# Fitting a nanobody to a Sphingomonas heme-binding protein

The starting design is a 117-residue nanobody that rests its second binding loop, CDR2, along a helix of a heme-binding protein from an unclassified Sphingomonas. Every structure and binding effect here is a computational prediction, with no experimental measurement behind it.

The target, possibly one domain of the full protein: MNANLHQARKFCESVLEHAERYNLNVSVVAVDKGGHLIAMYRTDHAIFASAEAARRKAVAASALAMPTSSMVDMFRNDPLVTTALSASGDMLVVPGGFPMIVDGNCVGGYGIAGGHYSEDEMLGGRALAALAGRDYEPA

The starting nanobody: QVQLQESGGGLVQPGGSLRLSCAASGSIAGIDHVGWYRQAPGKQREPVAISVLGRYTEYAEPVKGRFTISRDNAQNKVYLQMNSLKPEDTAVYYCWLRGSGTSENSWGQGTQVTVSS

Residues are numbered sequentially along each chain, without an antibody numbering scheme. The helix runs past the target's Glu121, Leu128 and Ala129, and binder residues Ile50, Val52, Leu53, Arg55 and Tyr56 line it. CDR1 and CDR3 reach the target loop around Pro67, while the framework meets the stretch near Gly133. Each mutant is built on the current lead and compared with it.

## CDR2 and the loops on either side

What happens with phenylalanine in place of Val52, aspartate in place of Arg55 and asparagine in place of Thr57, all in CDR2? The mutant comes out far behind in the prediction, with no reliable binding pose. Val52 had fitted against the target's Gly125, Leu128 and Ala129, Arg55 had formed a salt bridge with Glu121, and Thr57's backbone had hydrogen-bonded to Arg126. A ring may crowd the helix and aspartate may repel Glu121, but the effects cannot be separated.

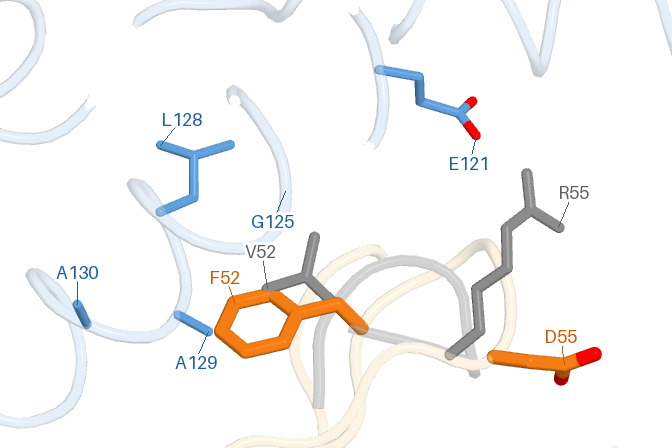
Phe52 and Asp55, laid onto the earlier pose near target Glu121, Leu128 and Ala129, with old side chains gray, new ones orange and target residues blue. In every panel, a dashed line is a polar contact in that particular model; the text counts only contacts that most of the models share.

How does aspartate in place of the binder's Asn105, in CDR3, fare? It comes out ahead in the prediction and becomes the current lead. The asparagine had no lasting partner, whereas Asp105 hydrogen-bonds to the target's Tyr136. A carboxylate is a good acceptor for a tyrosine hydroxyl, which plausibly explains the gain.

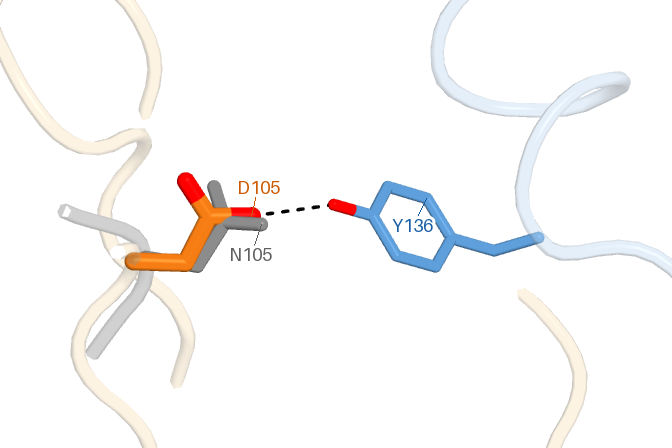
Aspartate in place of binder Asn105, with target Tyr136.

And arginine in place of Ala29, in CDR1? The prediction puts it about level, so it is not kept. Neither side chain makes steady contact with the target. A backbone hydrogen bond appears between binder Gly101 and target Asn105, without evident benefit.

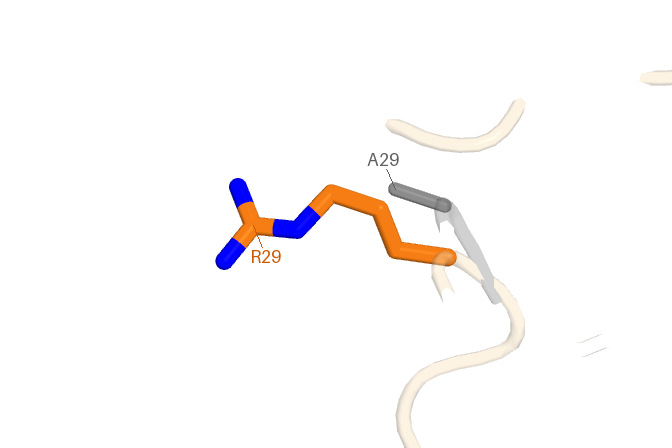
Arginine in place of binder Ala29, with no target residue close enough to draw.

What about tyrosine in place of Val52 and arginine in place of Leu53 in CDR2, with serine in place of Thr102 in CDR3? This mutant falls far behind, and the model cannot place it with confidence. Leu53 had nestled against the target's Pro67, Phe98 and Glu121, while Thr102 only grazed Gly104. Putting a charge in that partly greasy niche, or another ring where Val52 meets the helix, could be responsible.

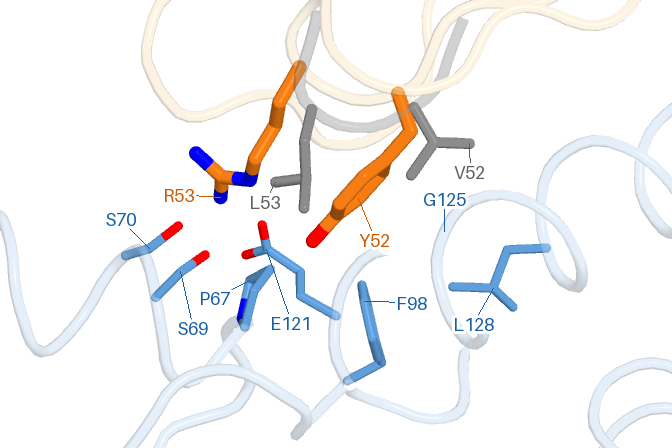
Arg53 and Tyr52, laid onto the earlier pose near target Pro67, Phe98, Glu121 and Leu128.

Where do asparagine in place of His33 and methionine in place of Val34 in CDR1, plus phenylalanine in place of Tyr56 in CDR2, leave the design? Far behind in the prediction, without a dependable pose. His33 had leaned on the target's Leu128, and Val34 had no steady contact. Tyr56 had covered the helix and hydrogen-bonded to Glu121. Phenylalanine lacks the hydroxyl for that bond, though the CDR1 replacements may also matter.

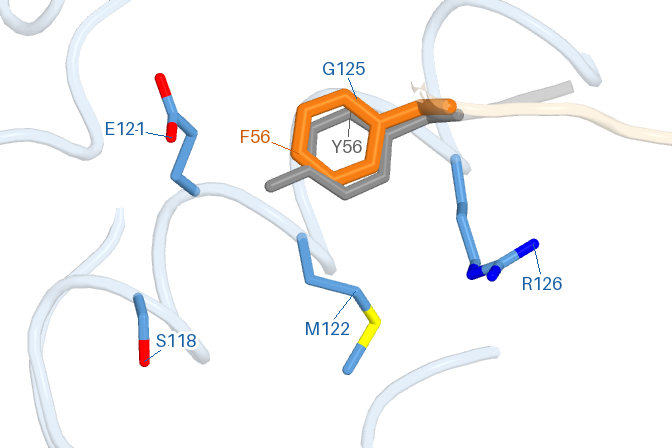
Phenylalanine in place of binder Tyr56, beside target Glu121, Met122, Gly125 and Arg126.

## CDR3 and the target's loops

What does tryptophan in place of the binder's Gly101 do? It comes out behind in the prediction. The glycine had brushed the target's Ile101 and Gly104 through Cys106, while tryptophan settles against Ala65. Contacts appear elsewhere, including a hydrogen bond from binder Glu58 to target His18, but binder Asp32 and Leu53 both lose Pro67. The big ring seems to find room at the expense of existing packing.

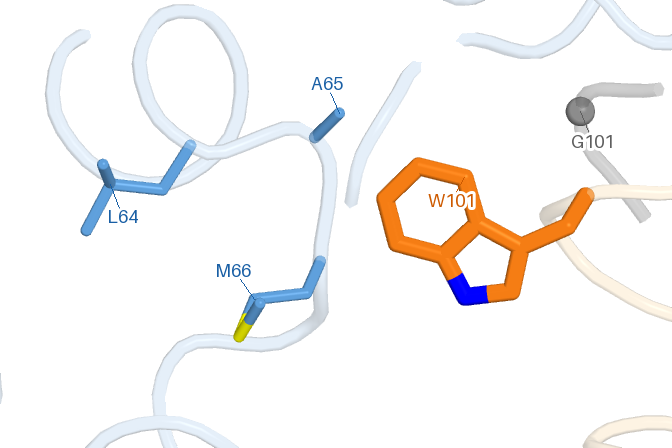
Tryptophan in place of binder Gly101 near target Leu64, Ala65 and Met66, with the old binder laid onto the new pose.

How about leucine in place of the binder's Arg98? The prediction leaves it far behind and finds no convincing pose. Arg98 had lain against the target's Ile101. Leucine might seem a natural partner for isoleucine, so the result suggests that arginine's reach or polar tip matters too.

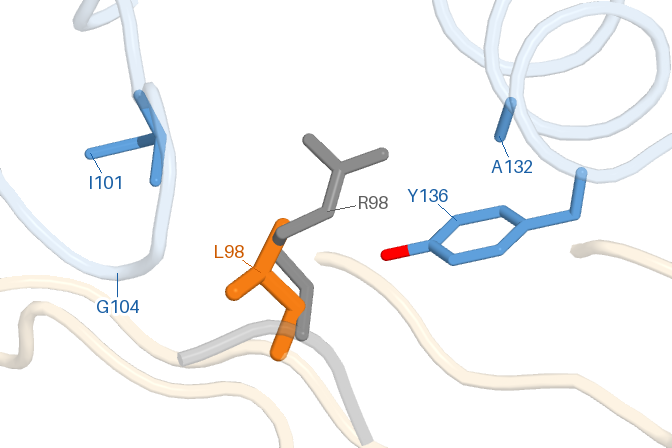
Leucine in place of binder Arg98, laid onto the earlier pose near target Ile101, Gly104, Ala132 and Tyr136.

What follows from threonine in place of Arg55, serine in place of Gly99 and asparagine in place of Gly101? The mutant lands far behind, with its placement uncertain. Threonine cannot keep the salt bridge to the target's Glu121. Both binder glycines had only skimmed the target near Ile101 and Gly104, but adding side chains could restrict how CDR3 bends. Either explanation is possible.

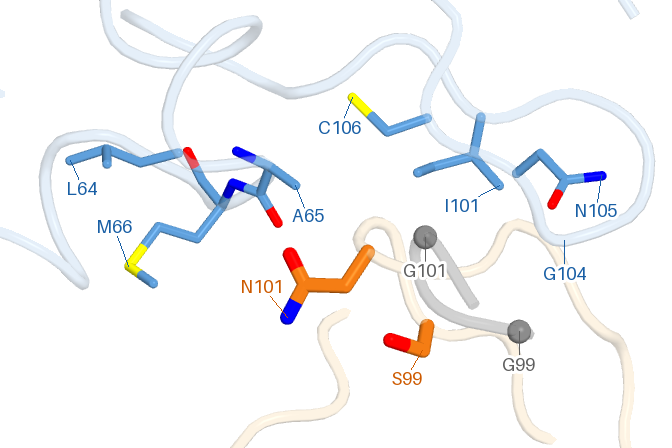
Binder Asn101 and Ser99, laid onto the earlier pose near target Ala65, Ile101 and Gly104.

## CDR1 and the surface around Pro67

How do arginine in place of Ala29, tyrosine in place of His33 and alanine in place of Val34 fare together? They come out ahead in the prediction, and all three enter the current lead. Where histidine met only the target's Leu128, Tyr33 also reaches Pro67 and Pro99, good partners for an aromatic ring. Arg29 now rests on the target's Met74, while Ala34 stays clear of the target.

The pose shifts as well. Binder Asp32 gains a hydrogen bond to target Ser70, Arg98 gains one to the backbone of Gly104, and Arg45 meets Pro138, while Tyr37 loses its bond to Ala132. Arg29 made no difference alone, so the gain probably needs one or both of its companions.

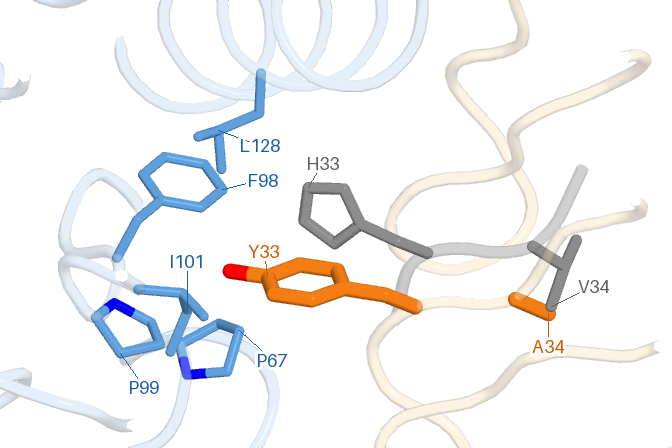
Binder Tyr33 and Ala34, with target Pro67, Phe98, Pro99, Ile101 and Leu128.

## The helix face and the CDR3 tip

What comes of threonine in place of Tyr56? It drops far behind in the prediction, with no trustworthy pose. Tyr56 had spread across the target's Glu121, Met122 and Gly125 while hydrogen-bonding to Glu121. Threonine has a hydroxyl too, but is probably too short to make that bond or cover the helix.

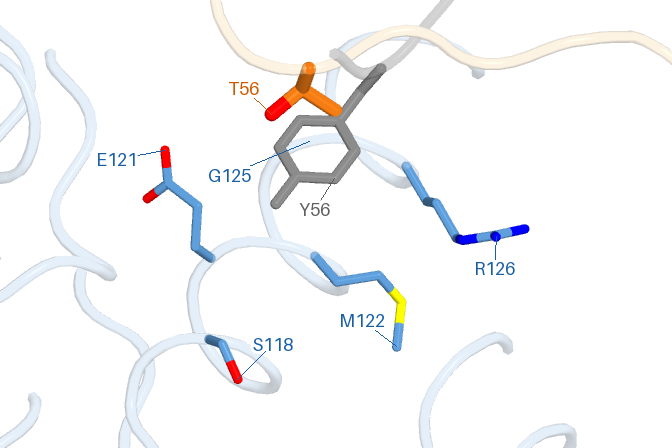
Threonine in place of binder Tyr56, beside target Glu121, Met122 and Gly125.

And methionine in place of Ser100, in CDR3? This mutant also comes out far behind. Methionine presses against the target's Ser70 and Met74, which serine had hardly reached, and binder Glu58 picks up Ala130. However, binder Arg98 loses its bond to Gly104 and Arg45 leaves Pro138. The added bulk may nudge the nanobody out of a more favorable position.

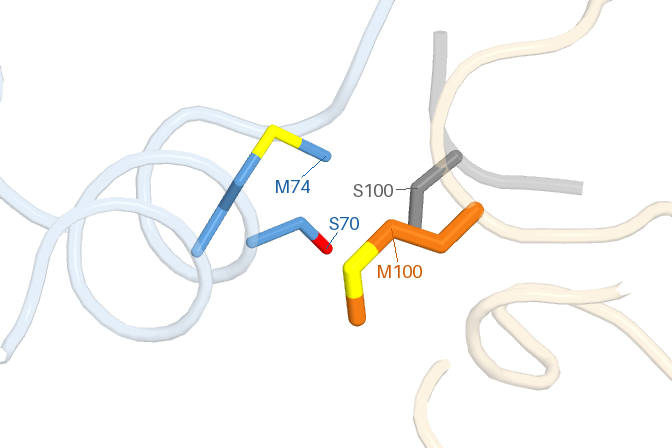
Methionine in place of binder Ser100, with target Ser70 and Met74.

What is the effect of tryptophan in place of Tyr56, phenylalanine in place of Thr57 and leucine in place of Ser103? The prediction places the trio far behind. Trp56 retains tyrosine's helix contacts, including the bond to target Glu121, and Phe57, like threonine, scarcely meets the target. Leu103 turns a light touch into packing against target Gly104 through Cys106.

Binder Tyr37 regains its bond to Ala132, but Arg29 loses Met74, Tyr33 loses Pro67 and Arg98 loses its bond to Gly104. Those losses may outweigh the new packing, though no single replacement can be blamed.

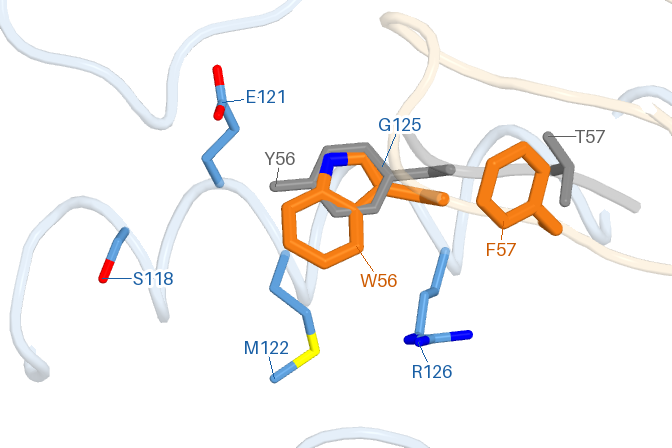
Binder Trp56 and Phe57, with target Glu121, Met122, Gly125 and Arg126.

What about glycine in place of Glu58 in CDR2, with alanine in place of Gly99 and serine in place of Thr102 in CDR3? This mutant moves ahead in the prediction and takes over as the current lead. Glu58 had rested on the target's Ala129, whereas glycine just grazes Ala129 and Ala132. Binder position 99 still has no steady contact, and position 102 still only brushes Ala65. Binder Tyr33 loses Pro67 and Arg45 loses Pro138, so the contacts do not explain the gain. Removing a charge from beside a nonpolar surface might help.

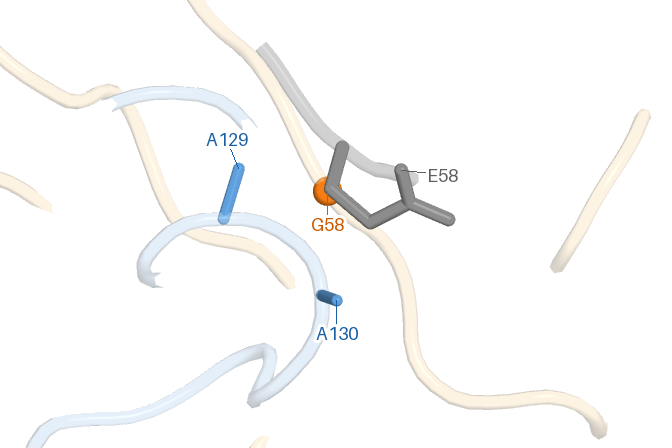
Glycine in place of binder Glu58, with target Ala129 and Ala130.

## The niche between Pro67 and Phe98

How does the binder do with methionine in place of Leu53, glycine in place of Arg98 and arginine in place of Ser100? It finishes far behind in the prediction. Met53 keeps leucine's partners, and Arg100 adds packing on the target's Ser70 and Met74 and a salt bridge to Asp73. But Gly98 gives up both Ile101 and the bond to Gly104, and binder Tyr56 lets go of Glu121. The new salt bridge apparently cannot compensate.

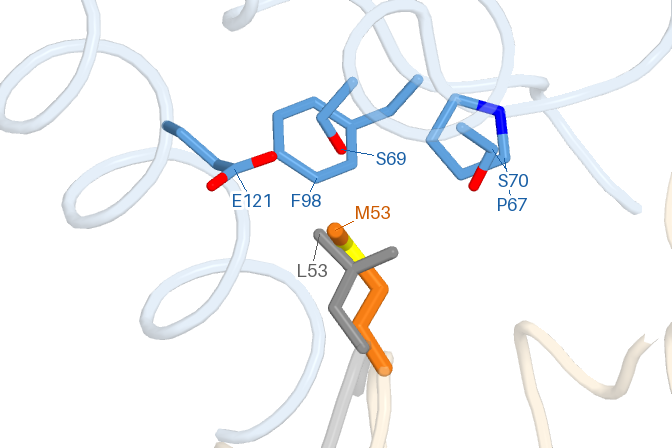
Methionine in place of binder Leu53, with target Pro67, Phe98 and Glu121.

What results from serine in place of Asp32, glutamate in place of Leu53 and leucine in place of Gly101? The mutant trails far behind, and no firm pose emerges. Asp32 had packed against the target's Pro67 and hydrogen-bonded to Ser70, while Gly101 lightly touched Met66 and Met74. Glu53 would bring a negative charge beside the target's Phe98 and Glu121, a likely mismatch, although the other replacements may contribute.

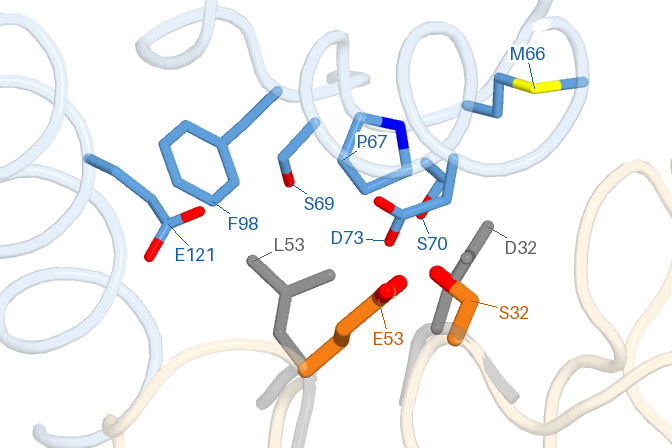
Binder Glu53 and Ser32, laid onto the earlier pose near target Pro67, Ser70, Phe98 and Glu121.

## What this target wants

The best design overall carries Arg29, Tyr33, Ala34, Gly58, Ala99, Ser102 and Asp105. It comes out far ahead of the start in the prediction, with a confidently modelled interface.

Its sequence: QVQLQESGGGLVQPGGSLRLSCAASGSIRGIDYAGWYRQAPGKQREPVAISVLGRYTGYAEPVKGRFTISRDNAQNKVYLQMNSLKPEDTAVYYCWLRASGSSEDSWGQGTQVTVSS

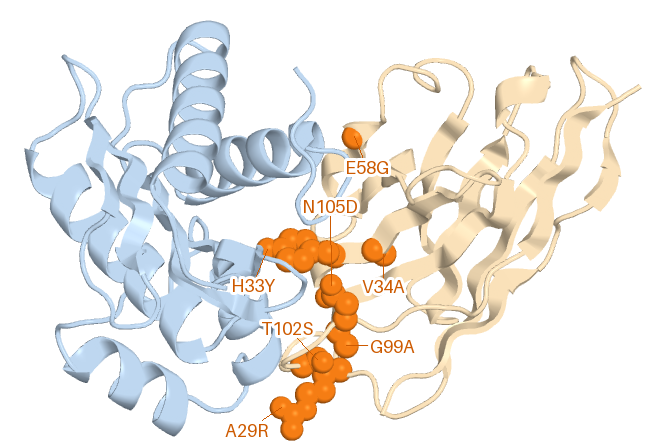
The whole final complex, with the target pale blue, the binder pale orange and side chains that differ from the start as orange spheres.

Along the target helix, the predictions favor compact hydrophobic side chains at binder positions 50, 52 and 53, with Arg55 and Tyr56 both engaging Glu121. In CDR1, they favor an aromatic ring at 33 against target Pro99 and Leu128, supported by Asp32 on Pro67 and Ser70, and Arg29 on Met74. In CDR3, they favor the long, polar Arg98 across target Ile101 and Gly104, and an acid at 105. In the final model that acid forms a salt bridge with target Arg134, which binder Trp96, Trp107 and Tyr37 also contact.

The clearest things to avoid, each tested alone, are threonine at binder position 56, leucine at 98 and bulky side chains at 100 or 101. Rings at 52, charges at 53 and the loss of Arg55 also look unfavorable, but were tried only alongside other replacements. Above all, the predictions favor preserving the contacts that hold the pose, since extra packing at the CDR3 tip repeatedly comes with losses elsewhere.